# Shaping a minibinder against the phosphohistidine phosphatase SixA

The target, SixA from Cecembia, had this sequence: MEINKVLFLLRHGEAALSSVSGRDFDRPLKESGEKQLHRLSKTLKNKGLYFDLVLCSNAVRTLETEKIIEKYLPVKEAYFLSDLYEANPSKMLDLINGTSDEVRNLLIIGHNPGISALAAYLSGDNFINLRPGMMTKLDLFQSNWNMVGNNTGHLTEVLY

The starting design, a minibinder of 63 residues, was: MPSNRKLVIDHRFKDFVTKVYEFRGKYYVELYRNGELIAESVIPASIRESRLPALIAAILRRR

In silico complex, binder last:
């Protein structure tokens, strides 16, 4: 089986418990969350990784996560989407299925529990729990993003 | 633009930035190139938000 598409799922780094505004949407990364992402990003850079497309929640903590990642790695195209804020797996899958087949390396930056549930759904694993700043790498069996679904991905790495 | 509009999409590709705002069930699209606003449009409320990335891609193909 030849691997042509790779999906990366990243939970944002550790975030403050509250925000100045009082809104969950505005909770920023903690310093420990920033350190998690710098460590992750150096690992990704050393592996020579790049992303053709990033789909990122537009919450503050996910924006800050993406900002750190792109300091280390090439990112060709990025969307920051309100639809990914606390999205369930079905919403994220809709976006995956609509992705251009010219994209090889797709990164989604999101939130628990949805991002962990998506990883489990795609890999056929009954239990996956991403910690803050943790990334899963899923090698996809399908050559088209619109064919991605239950048990269509092979979890090959967990990166943190 | 109304001050209580919600930014729902911020898209970056090459020298283009596309921002999509929601206000009262309509989507307001602003297209920038190198920081300069070059186009605006309004998308009907009937379009699902999840379809907007495909529409942005189509707009950029014309450029």
């Amino acid at each position: 089986m030849e691997i042509n598409k790779v999906l990366f799922l990243l939970r944002h780094g550790e975030a403050a418990l509250s925000s100045v505004s009082g809104r969950d949407f505005d909770r920023p990364l903690k310093e420990s969350g920033e350190k998690q992402l710098h460590r992750l990003s150096k690992t990704l850079k050393n592996k020579g990784l790049y992303f053709d497309l990033v789909l990122c929640s537009n919450a503050v903590r996910t924006l800050e996560t993406e900002k750190i990642i792109e300091k280390y790695l090439p990112v060709k195209e990025a969307y920051f989407l309100s639809d990914l804020y606390e999205a369930n797996p079905s919403k994220m899958l809709d976006l995956i299925n609509g992705t251009s087949d010219e994209v090889r390396n797709l990164l989604i930056i999101g939130h628990n529990p949805g991002i962990s549930a998506l990883a489990a759904y795609l890999s056929g694993d009954n239990f996956i729990n991403l910690r803050p700043g943790m990334m899963t790498k899923l090698d996809l069996f399908q050559s088209n993003w619109n064919m991605v679904g239950n048990n269509t991905g092979h979890l090959t790495e967990v990166l943190y | 633009m109304p001050s209580n509009r919600k930014l729902v999409i911020d898209h970056r590709f090459k020298d283009f930035v596309t921002k999509v705002y929601e206000f009262r069930g309509k989507y307001y699209v602003e297209l920038y190139r190198n920081g300069e606003l070059i186009a605006e449009s309004v998308i009907p409320a009937s379009i699902r938000e999840s379809r907007l990335p495909a529409l942005i891609a189509a707009i950029l193909r014309r450029r």

The site centred on a strand of the target running from E77 to L81. K76 lay in the loop before it, S82 and D83 in a helical stretch after it, and K91, D94 and L95 in a nearby helix. The binder laid its first strand alongside the target's, pairing the backbones of its V8, D10 and R12 with target S82, F80 and A78, respectively. The binder's helix also reached the site, with E49 against target S82 and D83, and P53 against target Y79.

All structures and binding effects described here are model predictions, and experiments might show otherwise. Each round made one substitution in the parent, meaning the best design up to that point, and was judged against it.

## The paired strands

Round 1 tested H11V, which was predicted to be strongly deleterious. In the parent, this histidine on the binder's strand had donated or accepted a hydrogen bond with target E77 and rested against both E77 and Y79. With valine, no reliable binding arrangement was found. Valine generally suits a strand, but it is short and has no polar group, so it probably could not replace what the imidazole ring offered these neighbours.

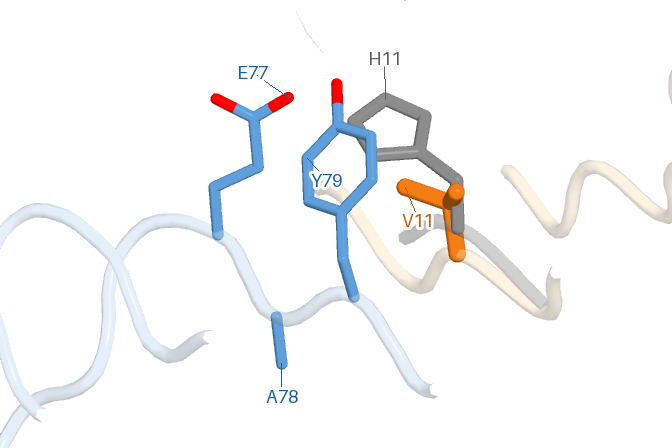
H11V is shown with target E77, A78 and Y79, with the old side chain in gray, the new one in orange and the target's residues in blue. Here and below, any dashes link polar atoms that lie close in one sampled model; the description keeps to bonds found in a majority of the models.

In round 2, V8H brought a predicted loss. The binder's histidine kept the backbone pairing with target S82 and added hydrogen bonding to it, but gave up the valine's close side-chain fit. Elsewhere, binder E49 exchanged its hydrogen bond to S82 for a salt bridge with target K91, and binder L7 lost a backbone hydrogen bond to target N58. The new polar contacts apparently did not make up for those displaced.

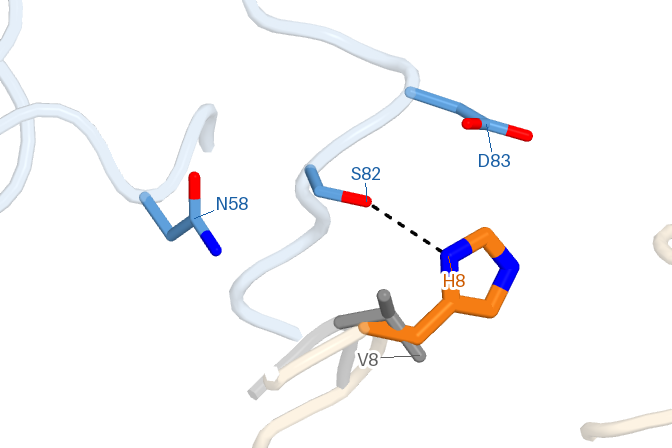
V8H is shown beside target N58, S82 and D83.

## The helix facing target D94 and L95

S50T, in round 3, was predicted to be beneficial. The serine in the binder's helix had only grazed target D83, whereas threonine settled against target D94 and L95. Binder R48 also formed a salt bridge with D94, although the bond from binder L7 to target N58 was lost. Threonine keeps the hydroxyl of serine and adds a methyl group, which plausibly gave it enough nonpolar surface to meet the leucine. The T50 design became the parent.

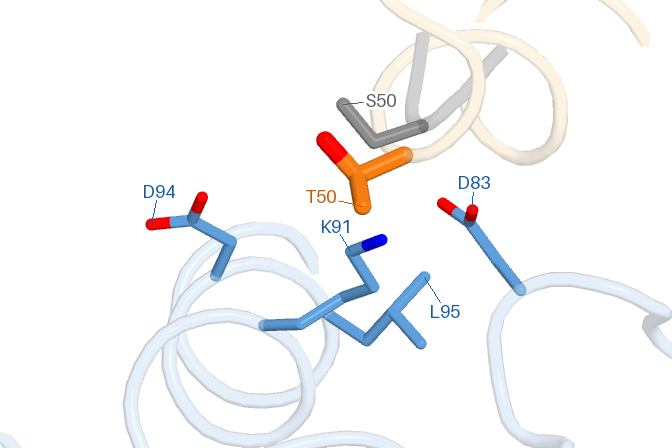
S50T is shown among target D83, K91, D94 and L95.

Round 4 changed the same position with T50E, and this was predicted to be harmful. Glutamate left target D94 and L95 and made only a glancing contact with target K91. The salt bridge from binder R48 disappeared, as did the fit of binder V8 against target S82. A long, negatively charged side chain was probably ill suited to a spot between an aspartate and a leucine. The parent kept T50.

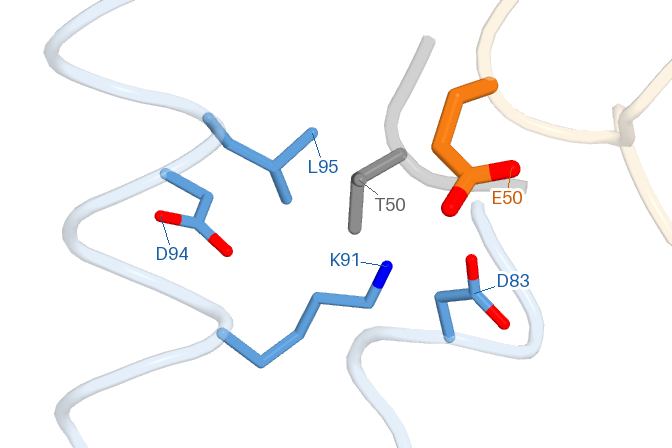
T50E is shown with target D83, K91, D94 and L95.

## Side chains along the binder's strand

A large predicted loss followed H11F in round 5. In place of the histidine's contacts with target E77 and Y79, the model gave no dependable complex. Phenylalanine retains a flat aromatic ring, but it is larger and lacks the nitrogens that can hydrogen-bond to a glutamate. Taken with the valine result, this suggested that neither a small nor an aromatic hydrophobic group could stand in for a polar ring.

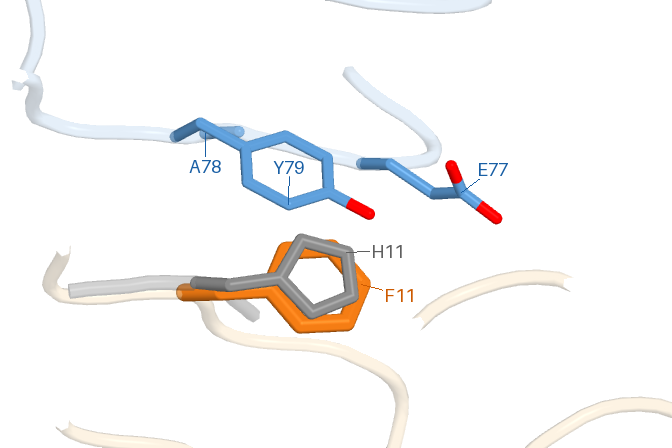
H11F is shown next to target E77, A78 and Y79.

R12H was predicted to be deleterious in round 6. Like the arginine, the binder's histidine paired its backbone with target A78 and lay against target F80. Binder I9 even gained contact with target Y79, and binder H11 formed a hydrogen bond to that tyrosine. These contacts did not explain the outcome. Arginine's reach and positive charge may have mattered on this acidic part of the target, but that remained a conjecture.

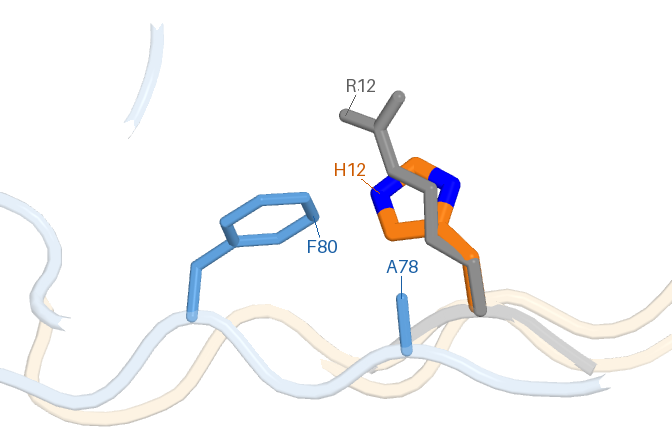
R12H is shown with target A78 and F80.

Round 7 introduced F13P, predicted to be very harmful. The binder's phenylalanine had covered target K76 and E77 at one end of the paired strands, and the proline variant could not be placed on the target with confidence. Proline removes the broad aromatic surface, lacks a backbone amide hydrogen and restricts the chain's shape. Either the missing surface or a distorted strand could have been responsible.

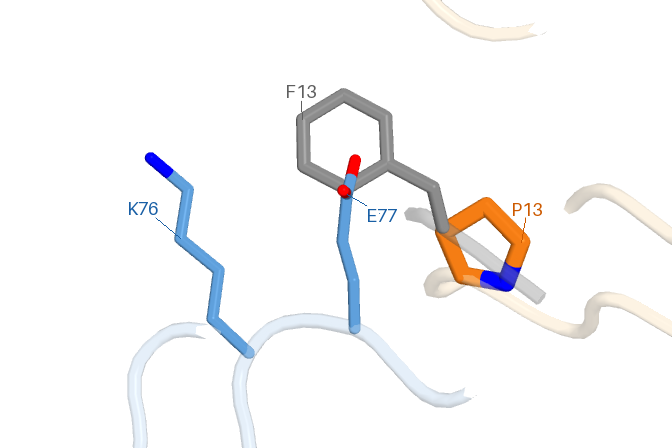
F13P is shown near target K76 and E77.

For I9F, in round 8, the prediction was a severe loss. The binder's isoleucine had nestled against target L81, but phenylalanine yielded no trustworthy model of the complex. Both side chains are hydrophobic, so shape was the likelier problem. A bulky, rigid ring may not have fitted where a branched aliphatic group did.

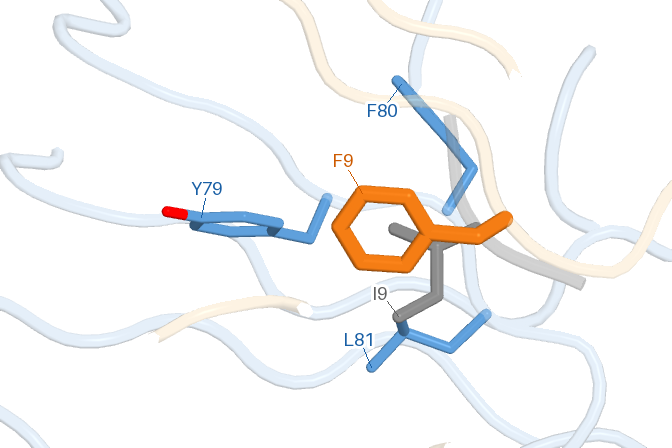
I9F is shown alongside target Y79, F80 and L81.

## The flanks of the target's strand

Round 9 shortened a side chain in the binder's helix with E49D, which was predicted to be harmful. The glutamate had hydrogen-bonded to target S82 and lain against target D83, despite their like charges. Aspartate lost both contacts while keeping its negative charge near D83. Binder H11 gained a hydrogen bond to target Y79, but binder P53 lost its backbone bond to that residue, and binder R48 lost its salt bridge with target D94. The shorter acid seemed to retain the repulsion without the compensating reach.

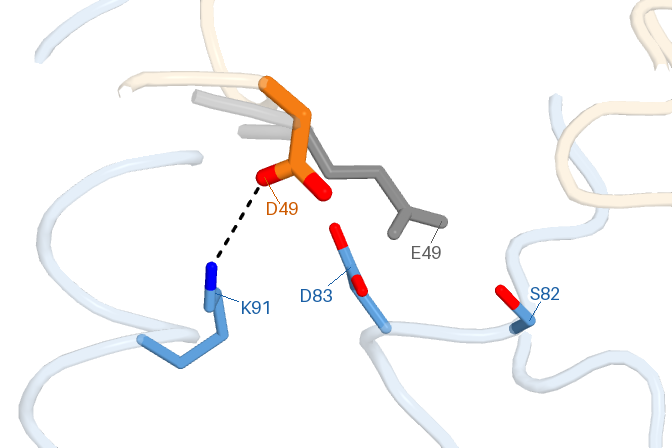
E49D is shown with target S82, D83 and K91.

V8I was predicted to be neutral in round 10. The binder's isoleucine preserved both the backbone pairing and the side-chain fit with target S82, and added further backbone hydrogen bonding to it. Unlike histidine, isoleucine shares valine's nonpolar, beta-branched character, which may be why the position tolerated it. With no advantage predicted, V8 stayed.

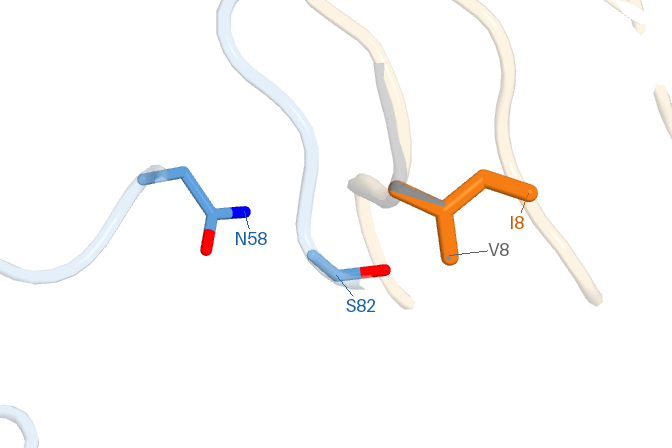
V8I is shown beside target N58 and S82.

In round 11, F13W was predicted to be harmless, though no better than the parent. Tryptophan stayed against target E77 but no longer lay against target K76, while binder R61 formed a salt bridge with E77. In contrast to proline, another aromatic residue with an ordinary backbone seemed adequate here. The parent retained F13.

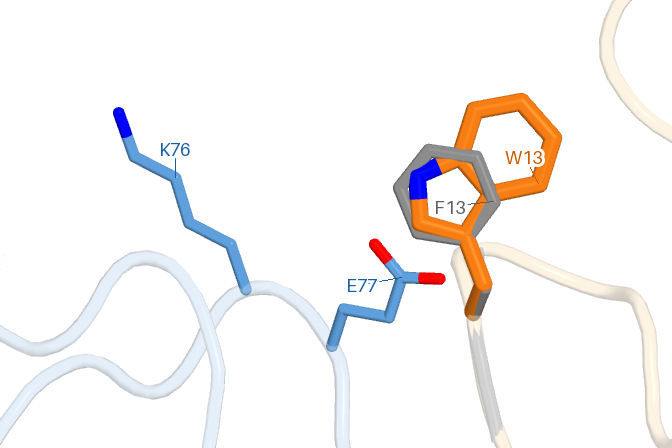
F13W is shown with target K76 and E77.

E49Q, the substitution in round 12, produced a large predicted gain. Binder E49 had hydrogen-bonded to target S82 while holding a negative charge close to target D83. Glutamine kept the close fit against D83 and hydrogen-bonded to the side chains and backbones of both S82 and D83. Binder H11 also gained a hydrogen bond to target Y79.

The two side chains are nearly the same size, but glutamine's amide is uncharged and can donate hydrogen bonds. It therefore probably turned a repelling neighbour into a partner without sacrificing the length that aspartate had lacked. The design carrying Q49 and T50 became the parent.

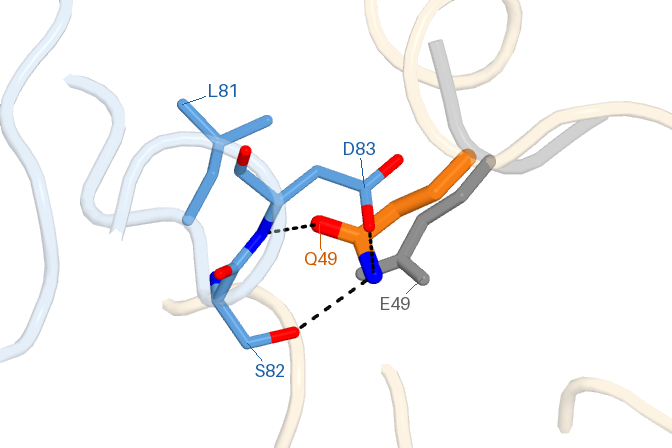
E49Q is shown with target L81, S82 and D83.

## The surface from target Y79 to D83

Round 13 tried H11N, and it was predicted to be strongly deleterious. The binder's histidine had been hydrogen-bonded to target E77 and Y79 and in close contact with both. Asparagine still touched Y79, but bonded instead to the backbone of target A78 and F80, and the binder shifted. Binder F13 moved onto target V75, A78 and F80. Binder V8 and D10 lost their backbone pairing, and binder I9 left target L81.

Polarity alone was thus insufficient at position 11. The results for valine, phenylalanine and asparagine together suggested that histidine's combination of ring shape and hydrogen bonding held the strands in register.

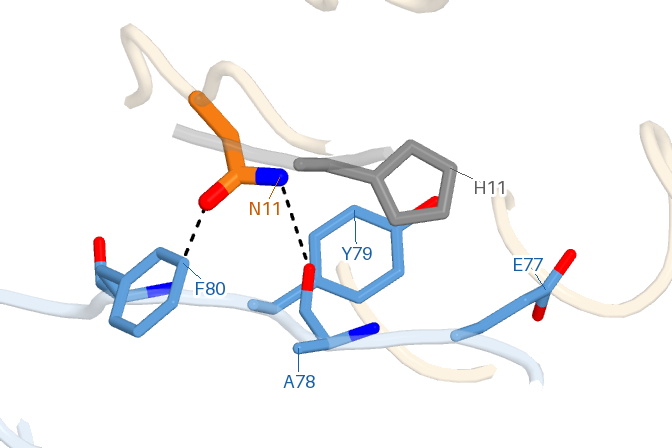
H11N is shown among target E77, A78, Y79 and F80.

A57E, in round 14, came with a predicted loss. The alanine in the binder's helix had only brushed target Y79, and glutamate made similarly faint contact with Y79 and target S100. Meanwhile, binder Q49 lost its hydrogen bond to the side chain of target D83. The added charge found no partner and may have disturbed a useful contact further along the helix.

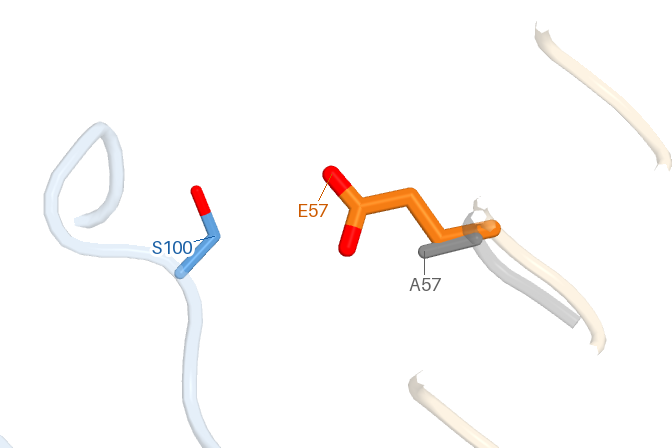
A57E is shown near target S100.

In round 15, Q49M was predicted to be highly harmful. The binder's methionine still lay against target D83, but all of the glutamine's hydrogen bonds to S82 and D83 were gone. Binder P53 also lost its backbone bond to target Y79 and its contact with target L95. Methionine is uncharged and of similar length, so the value of glutamine probably depended on its amide as well as on its lack of charge.

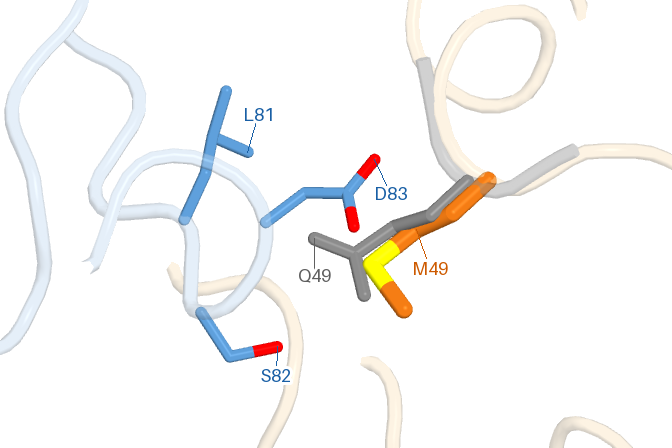
Q49M is shown with target L81, S82 and D83.

Round 16 made the substitution I9V, which was predicted to be neutral. The binder's valine met target L81 just as isoleucine had. Considered alongside phenylalanine, this suggested that the position could spare a carbon more readily than it could accommodate a ring. I9 was kept.

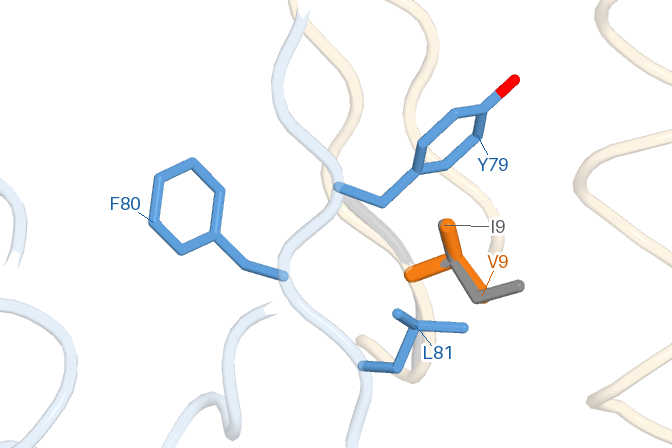
I9V is shown alongside target Y79, F80 and L81.

## The assembled interface

The best design overall carried S50T and E49Q, and had this sequence: MPSNRKLVIDHRFKDFVTKVYEFRGKYYVELYRNGELIAESVIPASIRQTRLPALIAAILRRR

It was predicted to be a large improvement on the starting design, and its interface was modelled with confidence. The original strand pairing remained, while the binder's helix engaged target Y79, S82, D83, D94 and L95. In this model, binder R12 also formed salt bridges with target E66 and E70, offering a possible reason why histidine had been a poorer choice there.

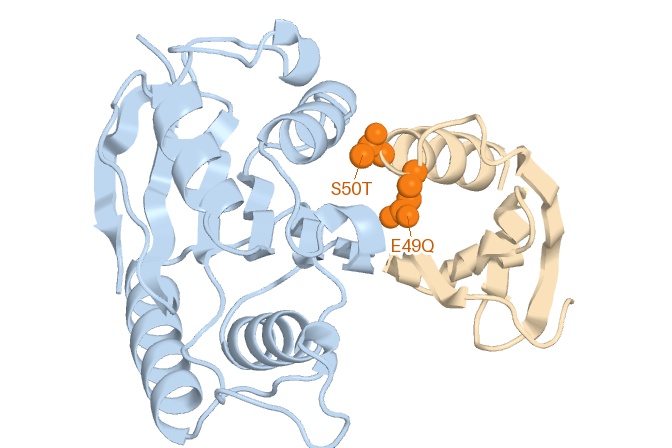
The whole final complex is shown with the target in pale blue, the binder in pale orange and the side chains that differ from the start as orange spheres.

## What the target asks of a binder

The predictions favored a binder strand paired through positions 8, 10 and 12 with target S82, F80 and A78. Along that strand, they favored valine or isoleucine at positions 8 and 9, histidine at 11 to engage target E77 and Y79, arginine at 12 near the target's glutamates, and phenylalanine or tryptophan at 13. They disfavored histidine at 8 or 12, phenylalanine at 9, proline at 13 and every replacement tried for H11.

On the binder's helix, the predictions favored glutamine at 49, an uncharged hydrogen-bond donor long enough to reach target S82 and D83, and threonine at 50, a compact side chain against target D94 and L95. Binder R48 and P53 supported this face in the models, though neither was varied. The choices predicted to be worth avoiding were acidic residues at 49, 50 and 57, and a side chain at 49 that filled the space without supplying hydrogen bonds.